Engineer: How does a nanobody grip a surface where aromatic rings and aliphatic side chains lie among charges and backbone groups that need hydrogen-bond partners? That is the problem at this site on the Thoeris ThsB TIR-like domain-containing protein from an unclassified Methanosphaera.

The target sequence is: MTNETKNIYISYNHTDKYFKDKLNKIIGEKYKITSSPQEYSIKNNINRYFEQLENNSEDIVIVLIGTDTYKSKNVDWEIEYGLSHDSCIIGLCLPTNDDYRKKTVNPSKLPIKLVNNLYSGYASYFDWTDNIEDLEEYIDISYNQKMNKHAIMF

The starting nanobody is: DVQLVESGGGLVQPGGSLRLSCAASGFTLKRDSNGWFRQAPGKEREFIGAIYRIGDIKFYAVSEWGRFTISRDNSKNTLYLQMNSLRPEDTAVYYCAAGKSRGVFMVREYDYWGQGTLVTVSS

The predicted pose of the binder on its target:
């Protein structure tokens, strides 16, 4: 009867805030959701931001993959801290990304630590869906996969 | 009787193109992830690209991005690898694979393998 609710950290570039809010609406009753702060808040107190990342107890980091996510420093840091916590890492390709429409992933347009962990099999990657049952399946598949592998820290 | 059979290998000059085929029998490729790997002499089998069973998302090795294209014809139950701008370093035995595992990048994630087709890129 232990109900182990997983903690999910949503990592995203500021231009993708709409999808961060939408994902929270879809899954927020099933999971404990936290997410990247606004870019302005990070710049105004970088030490507090890193302290919060270090002290997070997330089980899963979902990285929203928009057009510019691979350029985002906060996403790089959030992946790095998630890896240091042995968190499951999931890339979720947004409908606004050309890769979504093409059904082809350009690895040069992904955060490098996500790429390295995809190739090692530690991380998982899926297309965005509005269907909660699909999202729960992606999380379950990915979390079980993570439990059997070692993260690539670089 | 599950079988994957690669074809289309051969000798090609640097800068050339080649299309490999992988015909499947005994199962339906679309229901699995489908991958291409290669093994050069003295090296381990390395990932080239795959179509993931969830969403039919195509993944490619970073080093092959832009040169190689994976496709599947479901009516022929056949996987293809189009290789362009070939280099001597592309010389290897090329394998197709299929499986239902959660990932697509690692050899261990595939349940069925073809016997391979040799591609030689040389003058």
């Amino acid at each position: 009867m232990t109900n182990e609710t997983k903690n999910i950290y949503i990592s995203y570039n500021h231009t993708d805030k709409y999808f961060k809010d939408k994902l929270n609406k879809i899954i927020g009753e099933k999971y404990k959701i936290t997410s990247s702060p606004q870019e302005y808040s990070i710049k105004n107190n970088i030490n507090r931001y890193f302290e919060q990342l270090e002290n997070n107890s997330e089980d899963i980091v979902i990285v929203l993959i928009g057009t510019d996510t691979y350029k985002s420093k906060n996403v790089d840091w959030e992946i790095e801290y998630g890896l240091s916590h042995d968190s499951c890492i999931i890339g979720l390709c947004l409908p606004t990304n050309d890769d979504y429409r093409k059904k082809t992933v350009n690895p040069s347009k992904l955060p490098i630590k996500l790429v390295n962990n995809l190739y090692s099999g530690y991380a998982s990657y899926f297309d965005w869906t509005d269907n909660i049952e699909d999202l729960e399946e992606y999380i379950d598949i990915s979390y079980n996969q993570k439990m059997n592998k070692h993260a690539i820290m670089f | 009787d599950v079988q994957l059979v690669e074809s289309g290998g051969g000798l090609v000059q640097p800068g050339g193109s080649l299309r490999l085929s992988c015909a499947a029998s005994g199962f339906t490729l679309k229901r699995d992830s489908n991958g291409w790997f290669r093994q050069a002499p003295g090296k381990e089998r390395e990932f080239i690209g795959a179509i993931y069973r969830i969403g039919d998302i195509k993944f490619y090795a970073v080093s092959e991005w832009g040169r190689f294209t994976i496709s599947r014809d479901n009516s022929k139950n056949t996987l293809y690898l189009q290789m362009n701008s070939l280099r001597p370093e592309d010389t290897a035995v090329y394998y197709c694979a299929a499986g239902k595992s959660r990932g697509v990048f690692m050899v261990r994630e595939y349940d069925y393998w073809g016997q391979g087709t040799l591609v030689t890129v040389s003058s």

Analyst: The structures and binding effects here are all computed, and only experiments could confirm them. Numbering runs sequentially along each chain, without an antibody scheme.

Engineer: Does Phe105Asp+Met106Pro, in the binder's CDR3, raise, lower or preserve binding?

Analyst: It lowers predicted binding. Phe105 lies against target Leu118 and Tyr119, and aspartate trades that packing for a salt bridge to target Lys149. Proline loses Met106's faint touch on target Tyr119 and Ser120. Lost hydrophobic cover may outweigh the charge pair, though either mutation could be responsible.

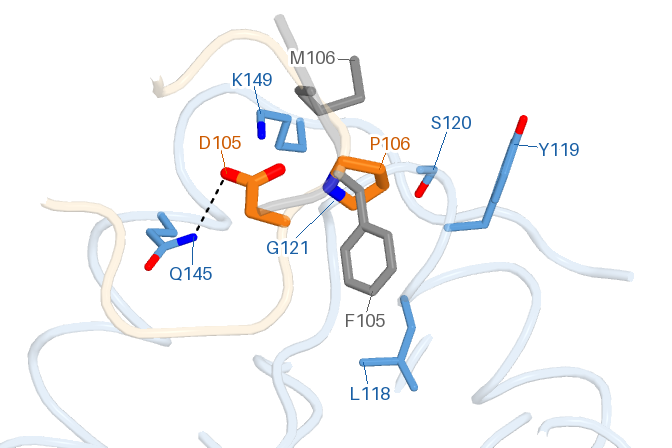
Phe105Asp+Met106Pro near target Leu118, Tyr119 and Lys149, with the old binder laid onto the new pose, old side chains gray, new ones orange and target residues blue. These views use one predicted model apiece and draw its polar contacts as dashes; the text follows the consensus of the predictions, so the two can differ.

Engineer: Suppose CDR2 carries Tyr52Trp. Is this a poorer binder?

Analyst: Yes, a far poorer one in the prediction. Tyr52 rests on target Phe126, whereas the tryptophan variant has no reliable bound position. The larger ring may not fit, but there are no dependable contacts to show why.

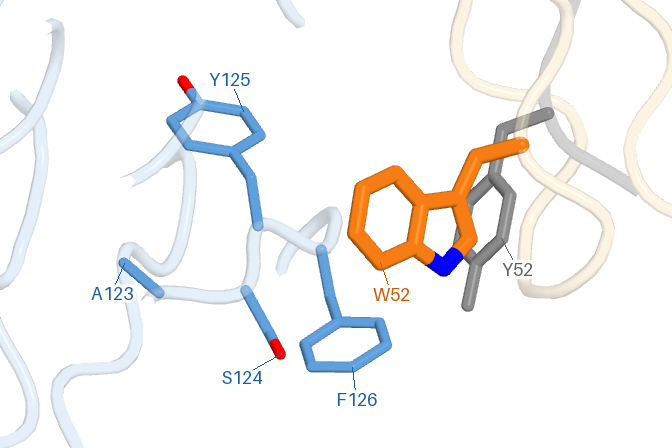
Tyr52Trp beside target Tyr125 and Phe126.

Engineer: Does Phe59Met, also in CDR2, leave binding intact?

Analyst: No, it severely impairs modelled binding. Phe59 sits against target Val105 and Tyr125, and with methionine the binder's placement becomes uncertain. A flexible chain perhaps supports this patch less well than a rigid ring.

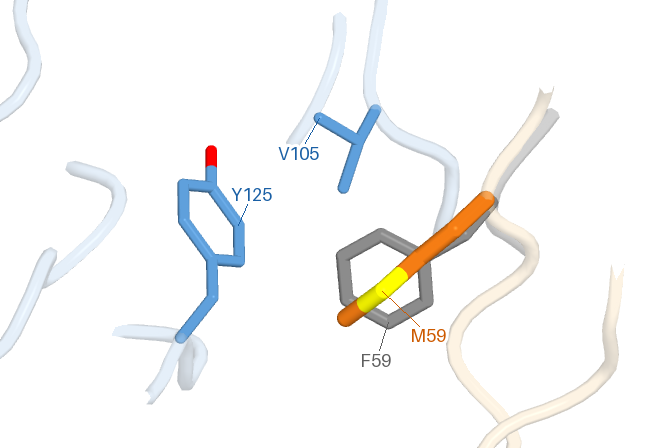
Phe59Met beside target Val105 and Tyr125.

Engineer: Which way does Arg102Asn, in CDR3, move binding?

Analyst: It raises predicted binding over the start, so this becomes the running best. Asparagine keeps arginine's packing against target Ile141 and Gln145 and adds a hydrogen bond to Gln145, while binder Ile57 gains contact with target Tyr125. A short, neutral amide seems to suit this helix.

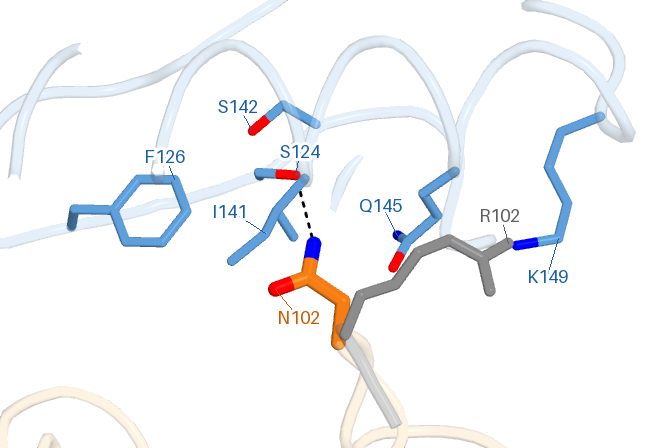
Arg102Asn near target Ile141 and Gln145.

Engineer: Suppose Phe59Tyr is added to that design. Does it bind more poorly?

Analyst: Yes, it is expected to bind much more poorly. Phenylalanine contacts target Val105 and Tyr125, but no trustworthy complex emerges with tyrosine. The only addition is a hydroxyl, which may lack room or a hydrogen-bond partner.

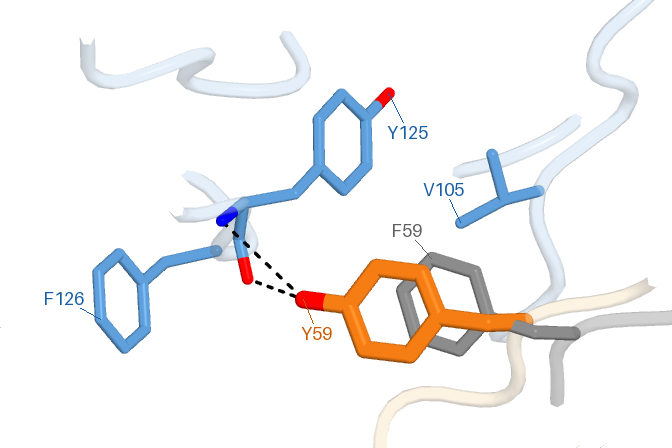
Phe59Tyr near target Val105, Tyr125 and Phe126.

Engineer: Does Ile57Leu, in CDR2, leave binding intact?

Analyst: No, computed binding falls sharply. Isoleucine lies along target Tyr125, Phe126 and Asp127. Leucine keeps the first two, loses Asp127, and reaches target Lys103 and Val105. The isomers differ in where they branch, so shape appears to matter beyond hydrophobicity.

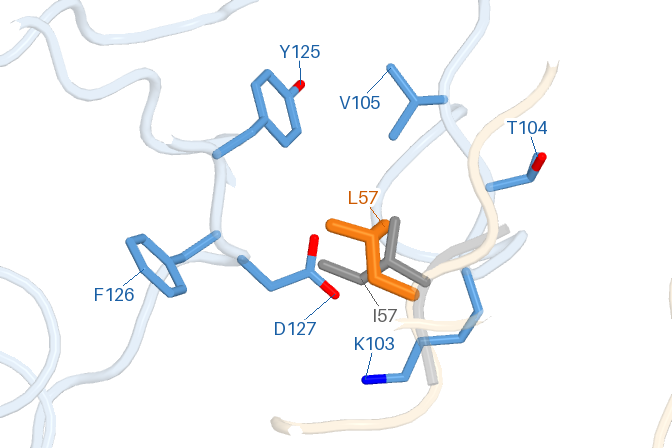
Ile57Leu among target Lys103, Val105, Tyr125, Phe126 and Asp127.

Engineer: Does Tyr52Trp+Glu109His raise, lower or preserve binding?

Analyst: It greatly lowers predicted binding. In the running best, Tyr52 meets target Phe126 and CDR3's Glu109 grazes target Gly121. The variant cannot be placed with confidence. Tryptophan alone has a similar effect on the starting design, so it may suffice here, and histidine's share is unknown.

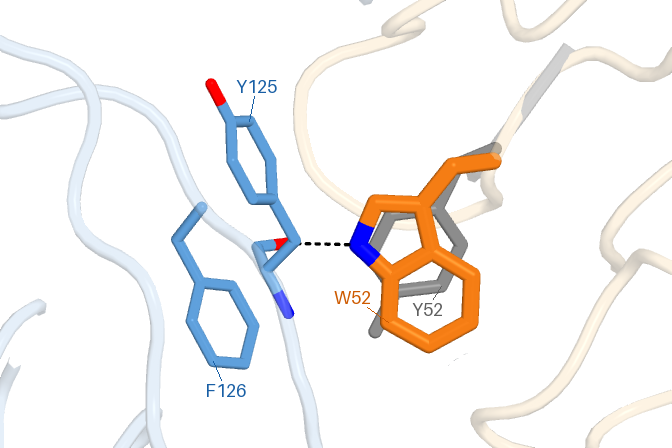
The Tyr52Trp mutation of this pair beside target Tyr125 and Phe126.

Engineer: Suppose Gly55Gln is present in CDR2. Is the binder poorer?

Analyst: No, it is predicted to be better, and Gln55 joins Asn102 in the running best. Glycine offers only a backbone hydrogen bond to target Lys103. Glutamine retains it, packs against target Asp127 and Tyr138, and hydrogen-bonds to Tyr138 and the Asp127 backbone. Its amide plausibly reaches polar groups that glycine leaves unused.

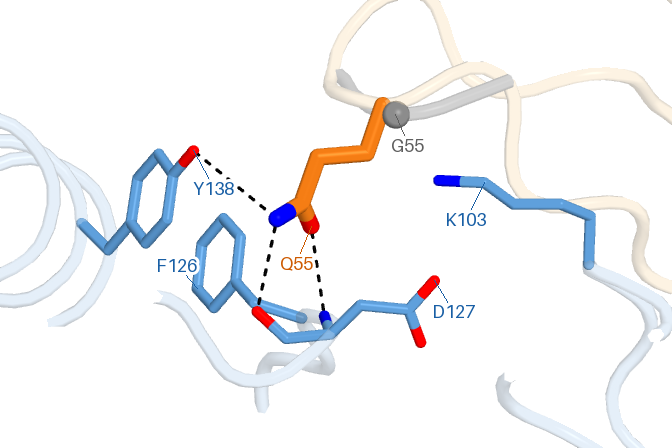
Gly55Gln near target Lys103, Asp127 and Tyr138.

Engineer: Does binding stay intact with Phe105Met?

Analyst: No, modelled binding weakens. Phenylalanine spans target Leu118 and Tyr119, while methionine holds only Tyr119. Binder Asn102 gains hydrogen bonds to target Ser124 and Gln145, but they apparently cannot replace the ring's broader cover.

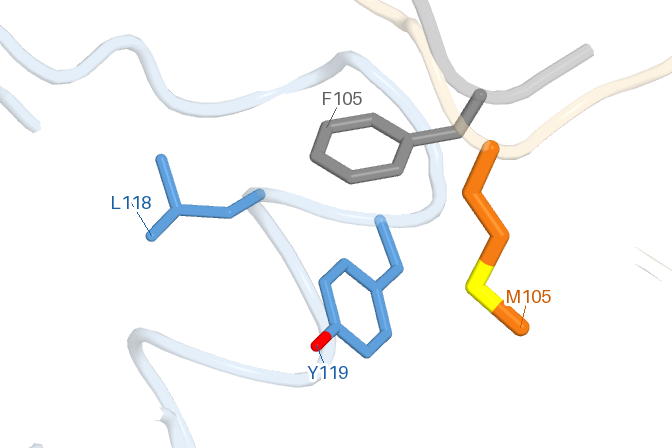
Phe105Met beside target Leu118 and Tyr119.

Engineer: What does Gln55Gly+Phe105Tyr do to binding?

Analyst: It lowers it steeply in the prediction. Glycine gives up target Asp127 and Tyr138 and only brushes Lys103, while tyrosine still covers target Leu118 and Tyr119. The binder shifts, so its Ile54 loses target Tyr138 and its framework Tyr60 loses target Thr104 and Tyr119. Removing glutamine probably contributes, but this round does not isolate the added hydroxyl.

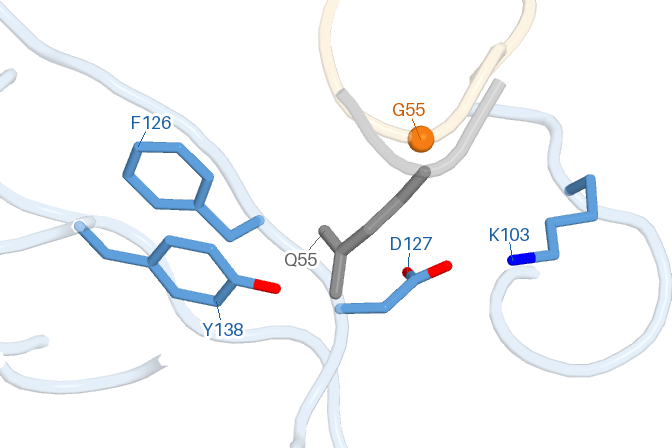
The Gln55Gly mutation of this pair near target Lys103, Asp127 and Tyr138.

Engineer: Suppose Phe59Met returns, now alongside Gln55 and Asn102. Is this a poorer binder?

Analyst: Yes, it is computed to be poorer. Phenylalanine here touches target Val105, Leu118 and Tyr125, and methionine misses Leu118. Binder Tyr60 and Trp65 also lose target Thr104. The penalty is smaller than before, possibly because Gln55 and Asn102 help hold the binder in place.

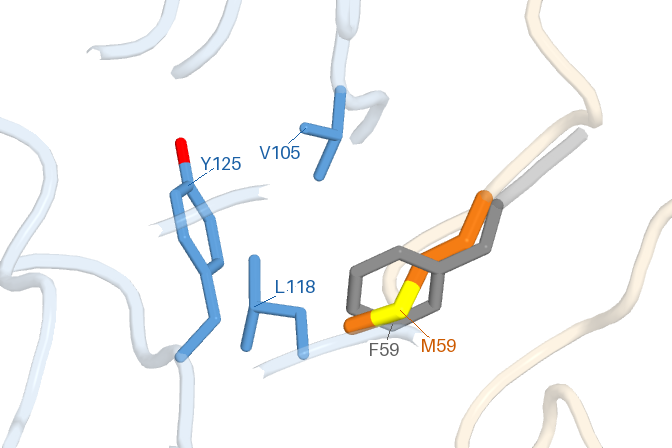
Phe59Met among target Val105, Leu118 and Tyr125.

Engineer: Does Tyr52Arg+Gly103Ile leave binding intact?

Analyst: Yes, and predicted binding improves, so both enter the running best. Arginine keeps tyrosine's contact with target Phe126 and adds a hydrogen bond to the backbone of target Tyr125. In CDR3, Gly103 scarcely reaches target Gln145, whereas isoleucine packs against it and target Gly121. Binder Asn102 also gains target Phe126. Both new side chains may help, and the credit cannot be divided.

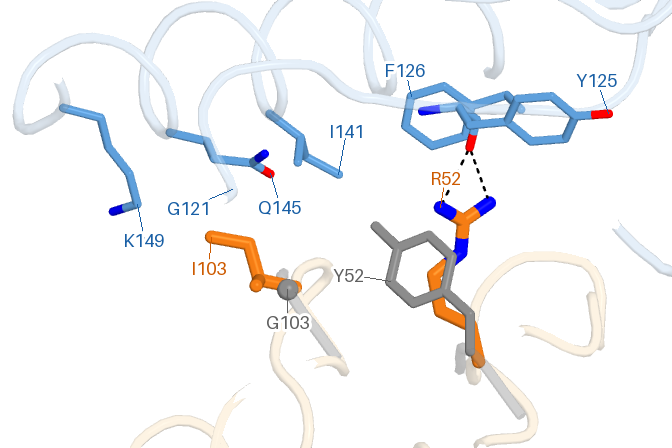
Tyr52Arg+Gly103Ile near target Gly121, Tyr125, Phe126 and Gln145.

Engineer: From there, does Arg52Phe raise, lower or preserve binding?

Analyst: It lowers modelled binding by a wide margin. Phenylalanine makes no lasting contact, forfeiting both the bond to target Tyr125 and the packing against Phe126. Binder Phe59 loses target Tyr125 too. Arginine's reach and hydrogen-bond donors seem to matter, and a ring alone does not secure this spot.

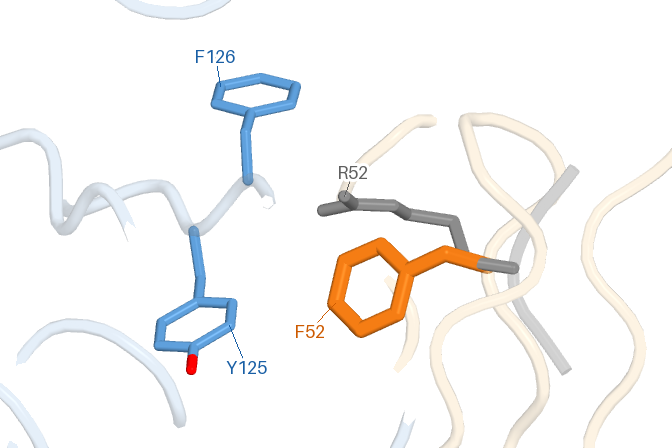
Arg52Phe beside target Tyr125 and Phe126.

Engineer: Suppose the running best carries Gln55Phe. Does binding suffer?

Analyst: Yes, heavily, according to the prediction. Glutamine bonds to the backbone of target Asp127 and lies against target Tyr138, while the phenylalanine variant has no dependable docking arrangement. A bulky ring with no hydrogen-bonding group may be a mismatch here.

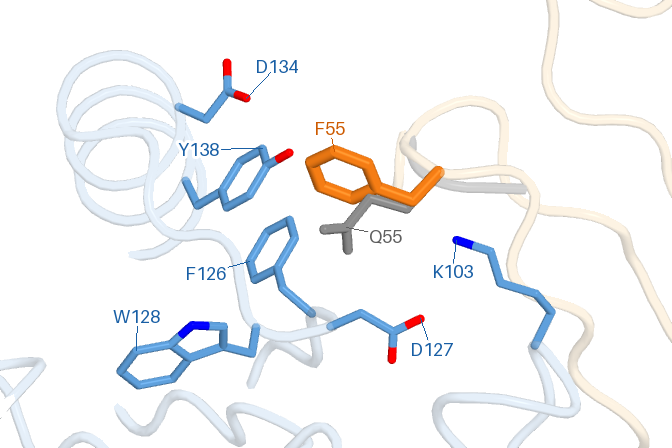
Gln55Phe near target Lys103, Asp127 and Tyr138, with the variant laid onto the earlier design's pose.

Engineer: Does Arg52Met+Ile57His leave binding intact?

Analyst: No, it is expected to impair binding badly. Methionine only skims target Tyr125, losing arginine's hydrogen bond and Phe126 contact. Histidine gains a hydrogen bond to target Asp127, but exchanges target Thr104 and Phe126 for Lys103 and Val105. Binder Asn102 also loses target Phe126 and its bond to Gln145. Uncovering Phe126 is a plausible cause, although neither mutation is tested alone.

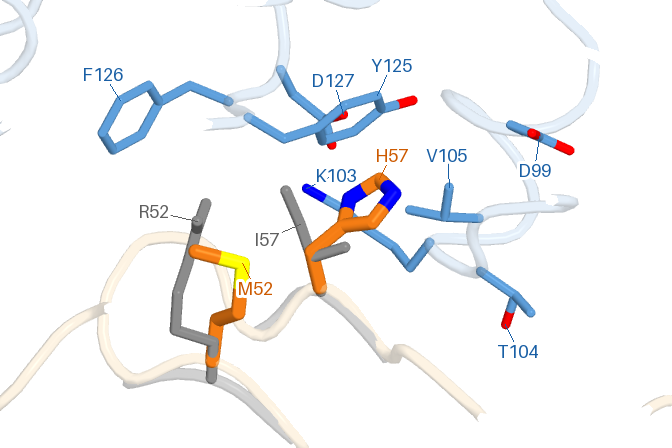
Arg52Met+Ile57His near target Thr104, Tyr125, Phe126 and Asp127.

Engineer: Which design ranks highest overall?

Analyst: The one with Tyr52Arg+Gly55Gln+Arg102Asn+Gly103Ile. It is predicted to bind far better than the start, with a confidently modelled interface.

Its sequence is: DVQLVESGGGLVQPGGSLRLSCAASGFTLKRDSNGWFRQAPGKEREFIGAIRRIQDIKFYAVSEWGRFTISRDNSKNTLYLQMNSLRPEDTAVYYCAAGKSNIVFMVREYDYWGQGTLVTVSS

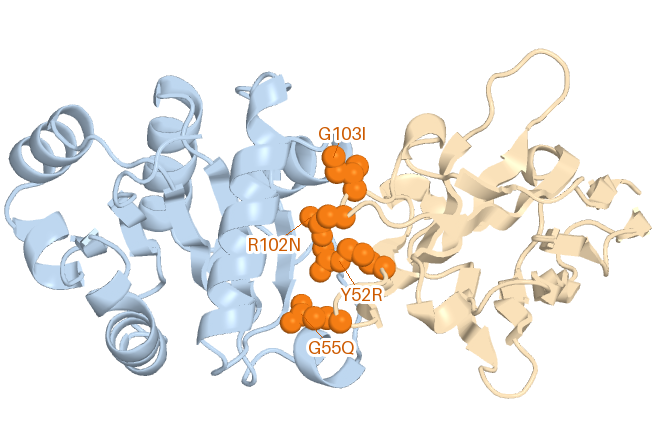
The whole final complex, with the target pale blue, the binder pale orange and side chains that differ from the start as orange spheres.

Engineer: What does this target want from a binder?

Analyst: The predictions favor a CDR2 fitted closely to the target strand from Tyr125 to Asp127. That means long hydrogen-bond donors, Arg52 and Gln55, to reach its backbone, with beta-branched Ile57 and the plain ring of Phe59 for packing. In CDR3 they favor a small amide at 102 by target Gln145 and phenylalanine at 105 across target Leu118 and Tyr119. Binder Ile103 adds packing, though it is supported only together with Arg52.

Binder Ile54, the Lys58 backbone and framework Tyr60, Val62 and Trp65 also carry the modelled interface, but no round varies them. The predictions argue against tryptophan or phenylalanine at binder position 52, phenylalanine at 55, leucine at 57, tyrosine at 59, and methionine at 59 or 105. They favor adding polar bonds where the existing packing survives.